# Mutations at the interface between a minibinder and MraZ

The binder covered a surface of the transcriptional regulator MraZ, from Aurantimonadaceae, where a loop bearing leucine and tyrosine lay beside helices and short strands. Aromatic and aliphatic side chains formed much of this surface, with charged and polar residues around them.

Target sequence: MDRFLSHFTHGVDTKGRISVPAAYRQVLASRGIRDLFTMRDLYLPVMNIGGSELMSHFESKMETLDPFSQEYQELAILAYGDGTYLKTDSEGRIVINDLIRDHTGITDKATFVGVGKMFQLWRPEDFEEKLAALRERQSQPRAAGTRSAGTAER

Starting binder sequence: DDRREYYRALQNLAERYPEAVQDGEPDEEKFDEVFDEAFGEEEAAEYSSSARRVLFNYLLIMAGMMN

Backbone model:
């Protein structure tokens, strides 16, 4: 299995470190990922974390652009200037540095969320809100299709 | 606050960007339409063409990572 699945909430220790879930460490090992390419998400206050595939996707898109364009420069800053590599220590932990804290609002706990070929770090409350909203949308009656029936039953 | 409204507009854009992909290819004019609707025309007018393209290309890149 080469996908990051599920979600896990772990505590940040007194040295600012957090354990990467064992299931995720297995995926990293099976894919040969040793260094975690890490960048701020552009759309959400979360960190995107993965292998070299994330960097390669940016590079492939940039190859289609004029290298003197403003768009090229902004994508390059996002990928190369804002991106960094994190290392796991001998116990499978990563450091929650100030960049991560400032962008995500993580303090004493963080939620790891698998999204396929990569995973994300979330402030737990933000993920709980996102998950609750998704579940509410999934559990809604088909409002457009049931609206007429509900009115008729009055 | 202002950050929450900004992220809310971005979430609306992220939900709708597939409408701007035709025959497996990006359609810039369709993306601009979706962008205007997600932000509202007045707010959307404050974004340069390059800023819109960065946001769109980012979504395409990230979609490839989520498969």
């Amino acid at each position: 299995m080469d996908r990051f699945l599920s979600h896990f909430t772990h505590g940040v220790d007194t040295k600012g470190r957090i354990s990467v879930p064992a299931a995720y460490r297995q995926v990293l090992a099976s894919r040969g990922i040793r260094d975690l390419f890490t960048m701020r998400d552009l759309y959400l206050p979360v960190m995107n974390i993965g292998g070299s595939e994330l960097m390669s996707h940016f590079e492939s898109k940039m190859e289609t652009l004029d290298p003197f364009s403003q768009e090229y420069q902004e994508l390059a800053i996002l990928a190369y200037g804002d991106g960094t590599y994190l290392k796991t220590d001998s116990e499978g932990r990563i450091v929650i540095n100030d960049l991560i804290r400032d962008h995500t609002g993580i303090t004493d706990k963080a939620t790891f969320v698998g999204v396929g070929k990569m995973f994300q770090l979330w402030r737990p409350e933000d993920f709980e809100e996102k998950l609750a909203a998704l579940r509410e949308r999934q559990s809604q009656p088909r409002a457009a299709g049931t609206r007429s029936a509900g009115t008729a039953e009055r | 606050d202002d950050r929450r409204e900004y992220y809310r507009a971005l979430q609306n854009l992220a939900e709708r960007y597939p409408e701007a992909v035709q025959d497996g290819e990006p359609d810039e004019e369709k993306f601009d339409e979706v962008f205007d609707e997600a932000f509202g025309e007045e707010e959307a007018a404050e974004y340069s063409s390059s800023a819109r393209r960065v946001l769109f290309n980012y979504l395409l890149i990230m979609a490839g990572m989520m498969n």

The 67-residue binder made contact mainly through helices 1 and 4. All structures and outcomes were computed rather than measured, so every statement about binding is a prediction drawn from a modelled interface. Each trial applied mutations to the best design so far, called the reference, and was compared with it.

## Trial 1: S50G, Y58F and M62G

All three mutations fell in binder helix 4. Ser50 had rested against target Gln70, and Met62 against target Asn48, Leu54 and Met118. Tyr58 had sat among target Asp41, Leu42, Tyr43, Phe58 and Leu78, hydrogen bonding to Asp41, Asn48 and the Leu42 backbone.

The variant's predicted interaction lost much of its strength against the reference, and no reliable bound structure emerged. The glycines may have removed packing and loosened the helix, but no single mutation could be blamed.

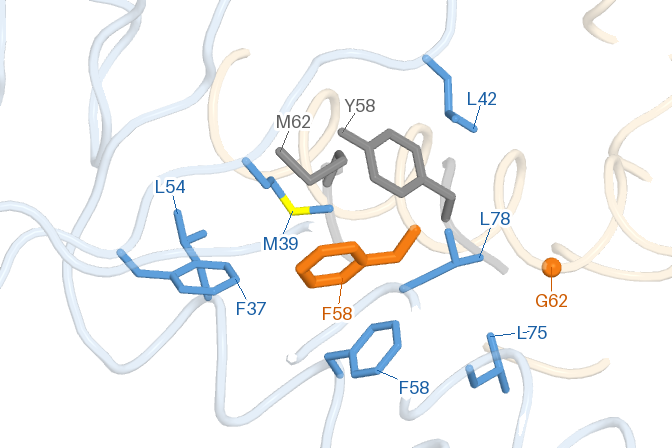
Y58F and M62G near target Leu42, Leu54, Phe58 and Leu78, with old side chains in gray, new ones in orange and target residues in blue. In every panel, a dashed line is a polar contact in that particular model; the text goes by what most predictions agree on, which may be fewer bonds.

## Trial 2: Y58F

Y58F alone removed the hydroxyl of binder Tyr58, the residue that had hydrogen bonded to target Asp41, Asn48 and Leu42.

The mutation seemed to enhance predicted affinity, and the variant became the reference. The new ring lost the hydrogen bonds but still lay against target Asp41, Leu42, Tyr43, Phe58 and Leu78. Elsewhere, binder Arg3 gained a hydrogen bond to the backbone of target His103, and binder Met62 lost contact with target Asn48. In this largely nonpolar pocket, the hydroxyl's bonds probably did not repay the cost of taking it out of water.

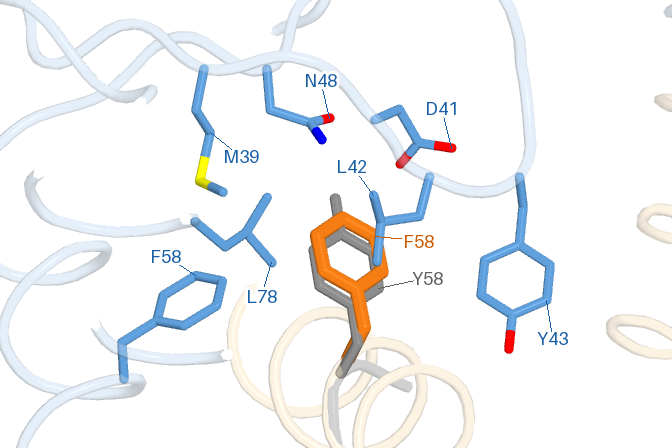
Y58F among target Asp41, Leu42, Tyr43, Asn48, Phe58 and Leu78.

## Trial 3: Y7F, Q11R and E15R

These mutations lay along binder helix 1. Tyr7 had covered target Tyr43, Leu44 and Pro45, Gln11 had touched target Leu44, and Glu15 had formed a salt bridge with target Arg137.

Predicted affinity stood far below that of the reference, and the binder could not be placed with confidence. Reversing the charge opposite target Arg137 may have turned attraction into repulsion, although the other mutations could also have contributed.

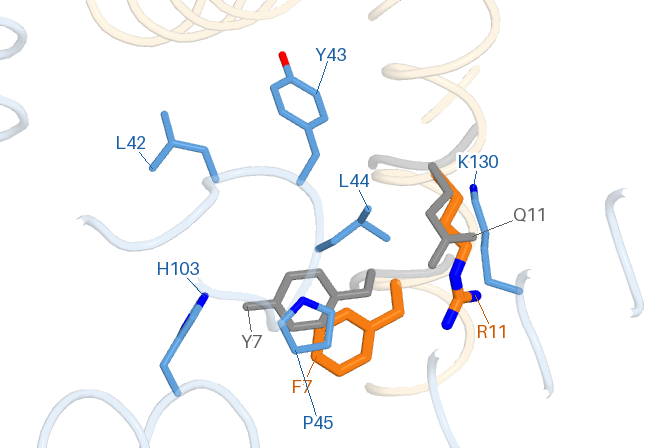
Y7F and Q11R, overlaid on the reference pose, near target Tyr43, Leu44, Pro45 and Lys130.

## Trial 4: L13D, S50I and R53A

Binder Leu13 had leaned on target Tyr43. In helix 4, Ser50 had hydrogen bonded to target Gln70, and Arg53 had made a salt bridge with target Glu71.

The affinity prediction showed a steep decline from the reference, with no dependable pose. A carboxylate against an aromatic ring, a lost hydrogen bond and a lost salt bridge were all plausible costs that this trial could not separate.

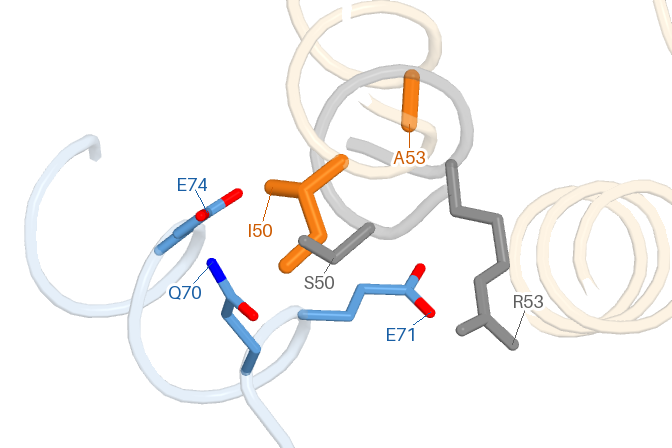
S50I and R53A, overlaid on the reference pose, beside target Gln70, Glu71 and Glu74.

## Trial 5: F58G

F58G removed the binder ring that had occupied the pocket lined by target Asp41, Leu42, Tyr43, Phe58 and Leu78.

For predicted binding, the mutation was strongly detrimental, and the bound arrangement became uncertain. Glycine probably left the pocket empty while making helix 4 more flexible.

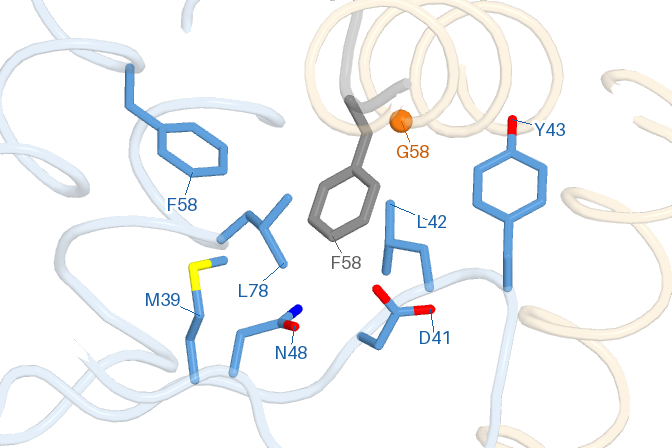
F58G, overlaid on the reference pose, among target Leu42, Tyr43, Phe58 and Leu78.

## Trial 6: Y7S, L13H and S48D

Binder Tyr7 and Leu13 had both contacted target Tyr43, with Tyr7 also reaching Leu44 and Pro45. Ser48, in a binder loop, had made no persistent contact.

The modelled interaction was far weaker than that of the reference and yielded no trustworthy structure. Smaller or more polar side chains on helix 1 may have covered the target loop poorly, though none was tested alone.

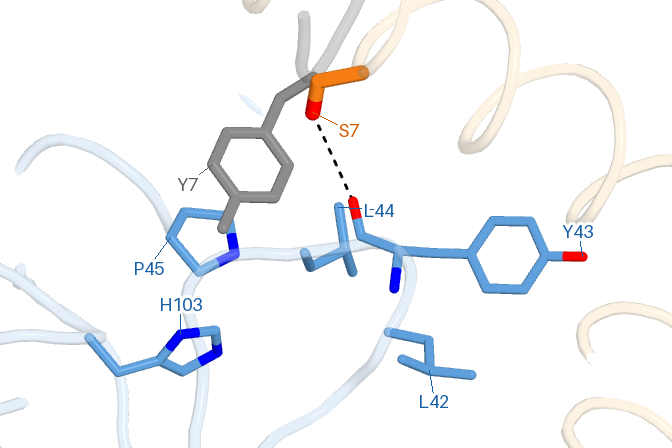
Y7S beside target Tyr43, Leu44 and Pro45.

## Trial 7: I61V

I61V shortened a helix 4 side chain that had fitted against target His57, Phe58 and Lys61.

The mutation appeared to diminish predicted affinity sharply, leaving no reliable contacts to inspect. Valine keeps the branching and nonpolar character of isoleucine, so the result suggested that this site depended on the reach of the extra carbon.

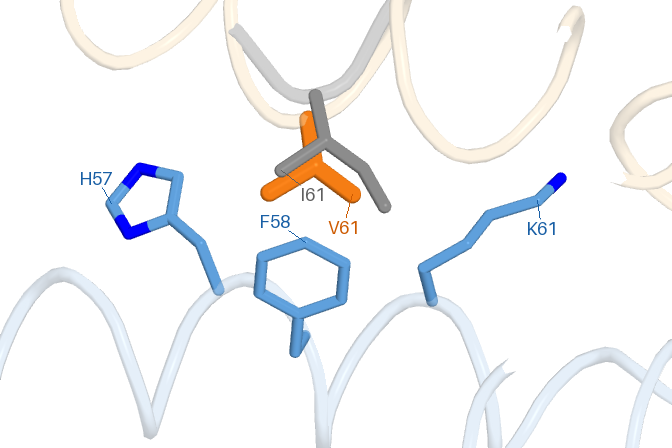
I61V beside target His57, Phe58 and Lys61.

## Trial 8: R3E, E15I and F31H

Binder Arg3 had hydrogen bonded to the backbone of target His103, and binder Glu15 had paired with target Arg137. Phe31, in helix 2, had only grazed target Tyr43.

Computed affinity fell far below that of the reference, and the binder's position was unresolved. Glutamate cannot replace arginine as a hydrogen bond donor, and isoleucine cannot form a salt bridge. Either loss, or a disturbance of the binder's fold by histidine, might have been responsible.

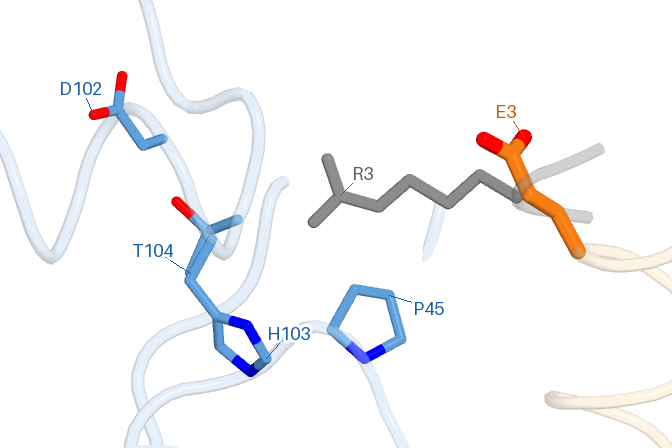
R3E, overlaid on the reference pose, near target Asp102, His103 and Thr104.

## Trial 9: F58L

F58L put an aliphatic side chain where the binder's ring had met the target loop at Asp41 to Tyr43, together with target Phe58 and Leu78.

The predicted affinity marked a large drop from the reference, and no convincing complex was obtained. Nonpolar character alone was apparently insufficient, and the pocket probably needed the size and flat face of a ring.

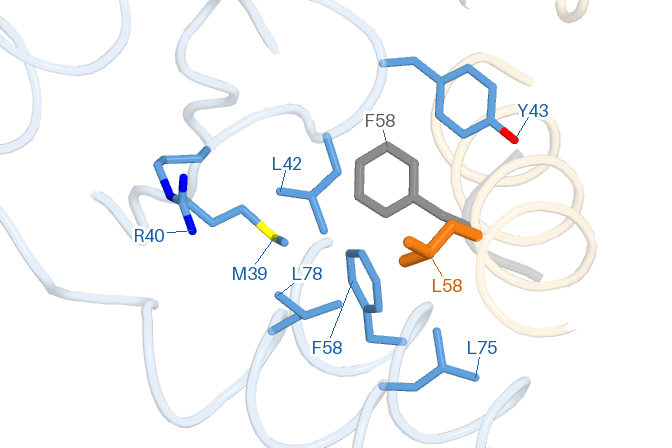
F58L among target Leu42, Tyr43, Phe58, Leu75 and Leu78.

## Trial 10: F58Q, I61V and N67R

Binder Phe58 had filled the pocket beside target Leu42 and Tyr43, and binder Ile61 had met target His57, Phe58 and Lys61. The binder's last residue, Asn67, had made a backbone hydrogen bond with target Arg3.

The combination was highly detrimental to predicted binding and gave no settled pose. I61V had already caused a large loss alone, and a polar glutamine in the pocket was unlikely to compensate. The effect of N67R remained unknown.

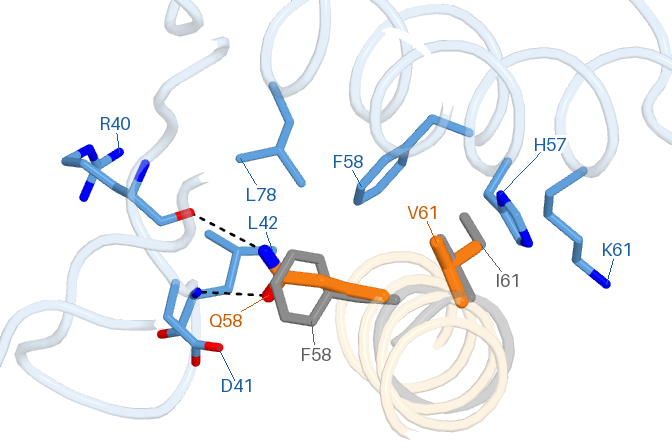
F58Q and I61V near target Leu42, His57, Phe58, Lys61 and Leu78.

## Trial 11: L55A

L55A trimmed a helix 4 residue that had nestled against target Leu42 and Tyr43 and made a backbone hydrogen bond with Tyr43.

The predicted interaction lost a great deal of strength against the reference, and the variant's placement was unreliable. Alanine favors helices and retains the backbone groups, so lost side-chain packing was the likelier cause.

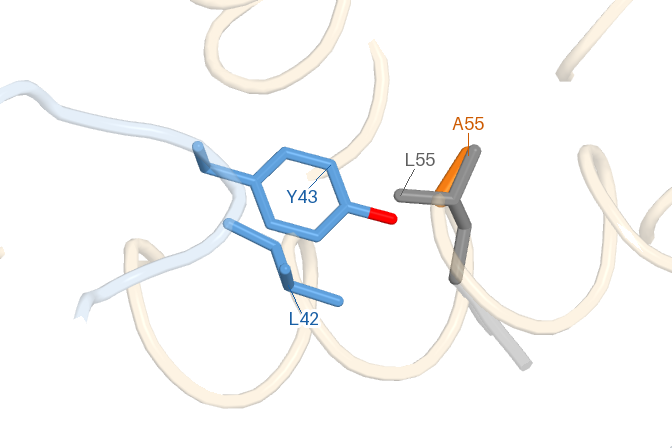
L55A, overlaid on the reference pose, beside target Leu42 and Tyr43.

## Trial 12: N57L, G64E and N67Q

In binder helix 4, Asn57 had hydrogen bonded to target Lys61 and Glu71, while Gly64 had lightly touched target His57 and Lys117. Binder Asn67 had made its backbone hydrogen bond with target Arg3.

Together, the mutations seemed to reduce predicted affinity greatly. Glutamate may have fitted poorly where glycine had approached the target, but without a credible pose the loss could not be traced to any one position.

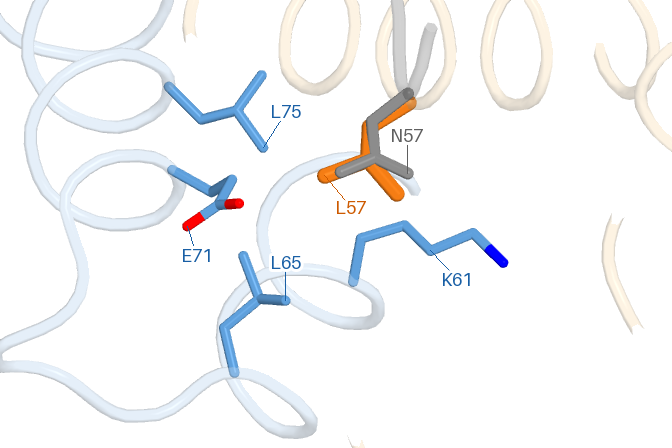
N57L near target Lys61, Leu65, Glu71 and Leu75.

## Trial 13: D32N, S50T and N57L

Asp32, in binder helix 2, had made no lasting target contact. Binder Ser50 had hydrogen bonded to target Gln70, and binder Asn57 to target Lys61 and Glu71.

Predicted affinity stood far above that of the reference, and this variant replaced it. Those hydrogen bonds gave way to packing, with Thr50 against target Gln70 and Glu71, and Leu57 against target Leu65, Glu71 and Leu75. Asn32 remained without a steady partner.

Binder Phe58 also reached target Leu75, and binder Ile61 exchanged packing on target His57 for a backbone hydrogen bond. Binder Met62 lost contact with target Leu54, and binder Met65 lost its backbone bond to target Lys117. Broader nonpolar coverage plausibly explained the gain, but no mutation was isolated, and N57L had accompanied a large loss in trial 12.

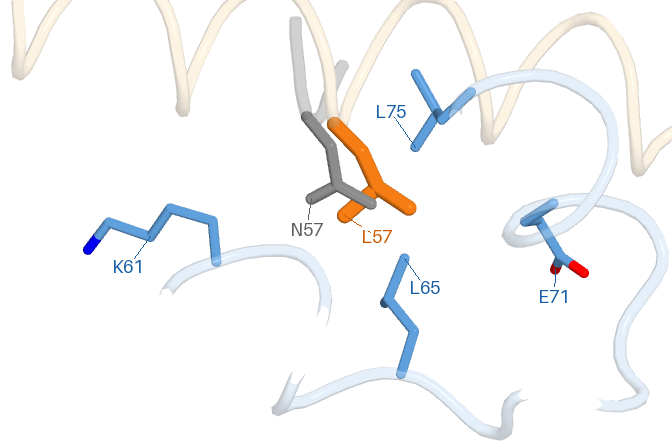
N57L among target Lys61, Leu65, Glu71 and Leu75.

## Trial 14: F31M, L59F and G64R

Binder Leu59 had packed against target Tyr43, which binder Phe31 only brushed. Binder Gly64 had made marginal contact with target His57.

The affinity prediction registered a large decline from the reference. Neither Met31 nor Phe59 held a steady target contact, although Arg64 lay against target His57. Other helix 4 contacts shifted, and binder Phe58 no longer reached target Leu75. The bulkier residues may have changed how the helix sat, at the expense of packing around target Tyr43.

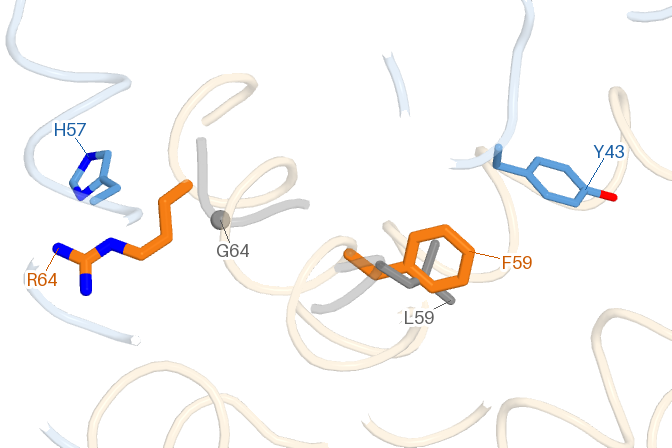
G64R and L59F with target His57 and Tyr43.

## Trial 15: A14E

A14E placed a longer, charged side chain in helix 1, where alanine had rested on target Tyr43.

For predicted binding, the mutation was markedly detrimental. Glu14 still touched target Tyr43 and added a salt bridge with target Lys130, while binder Phe58 lost contact with target Leu75. The cost of accommodating a carboxylate beside the aromatic ring probably outweighed the new ion pair.

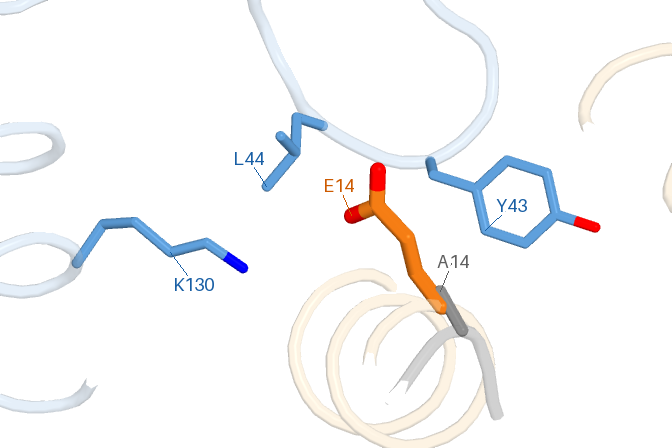
A14E near target Tyr43, Leu44 and Lys130.

## Trial 16: R4I, R16W and M62I

Binder Arg4 had formed a salt bridge with target Asp126, close to the like charge of target Arg123. Binder Arg16 had skimmed target Thr146, and binder Met62 had contacted target Asn48, Phe58 and Met118.

The modelled interaction was much weaker than that of the reference. Trp16 gained packing on target Val115, Trp122 and Lys130, with a backbone hydrogen bond to Lys130. However, Ile4 had no steady partner and Ile62 missed target Met118. Binder Leu13 and Ala14 also left target Tyr43, and binder Arg3 lost its bond to target His103. This pattern suggested that helix 1 had shifted, giving up more than it gained.

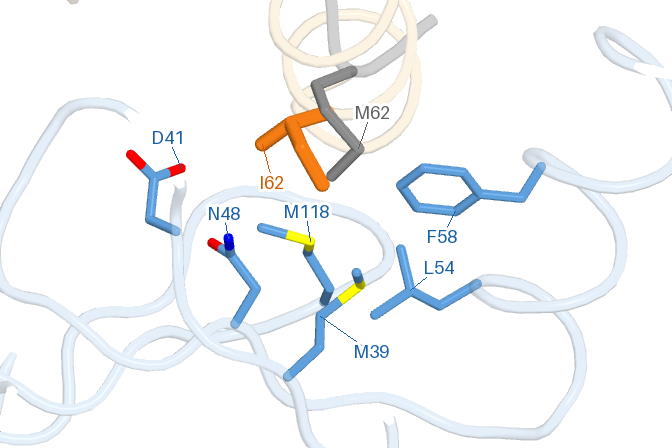
M62I among target Asn48, Leu54, Phe58 and Met118.

## Trial 17: D2E, T50S and F58Y

D2E altered a helix 1 residue with no regular target contact, while T50S and F58Y restored starting residues. Binder Thr50 had touched target Gln70 and Glu71, and binder Phe58 had spanned its pocket as far as target Leu75.

The mutations seemed to diminish predicted affinity substantially. Ser50 kept only target Gln70, and Tyr58 regained hydrogen bonds to target Asp41 and Asn48 but lost Leu75. This agreed with the preference for phenylalanine in trial 2, though the other mutations may have shared in the loss.

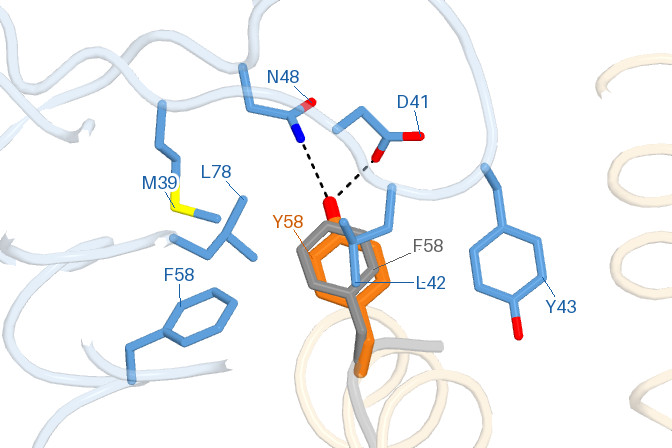
F58Y among target Asp41, Leu42, Tyr43, Asn48, Phe58 and Leu78.

## Final design and target preferences

The best design came from trial 13 and carried D32N, S50T, N57L and Y58F. Its predicted binding was far better than that of the starting design, and its interface was modelled with confidence.

Final binder sequence: DDRREYYRALQNLAERYPEAVQDGEPDEEKFNEVFDEAFGEEEAAEYSSTARRVLFLFLLIMAGMMN

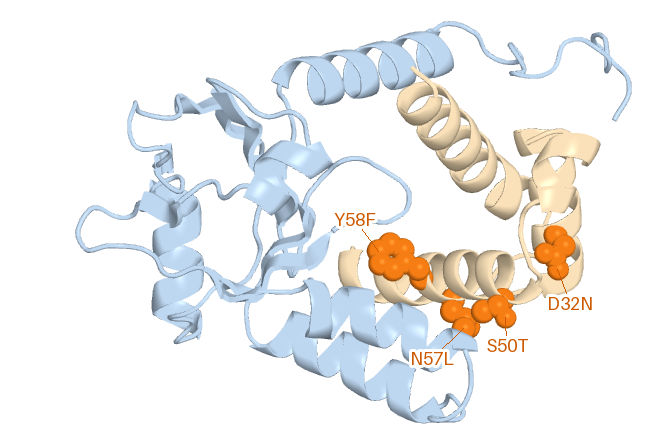
The final complex, with the target in pale blue, the binder in pale orange and side chains that differ from the start as orange spheres.

The predictions favored a closely fitted nonpolar face on binder helix 4. Single mutations gave the clearest evidence: phenylalanine at position 58 outperformed tyrosine, leucine and glycine, and neither Leu55 nor Ile61 tolerated the shortening tested. Thr50 and Leu57 extended this face toward target Leu65, Glu71 and Leu75, but were favored only as a group with Asn32.

Around target Tyr43, the predictions favored small, uncharged alanine over glutamate at binder position 14. Combined mutations gave less direct support for keeping binder Tyr7, Leu13 and Leu59 against that ring, binder Met62 against target Met118, and the salt bridges of binder Arg4, Glu15 and Arg53.

The changes to avoid, by these predictions, were shrinking the central nonpolar side chains, placing charge against target Tyr43, and trading close packing for an added hydrogen bond or salt bridge.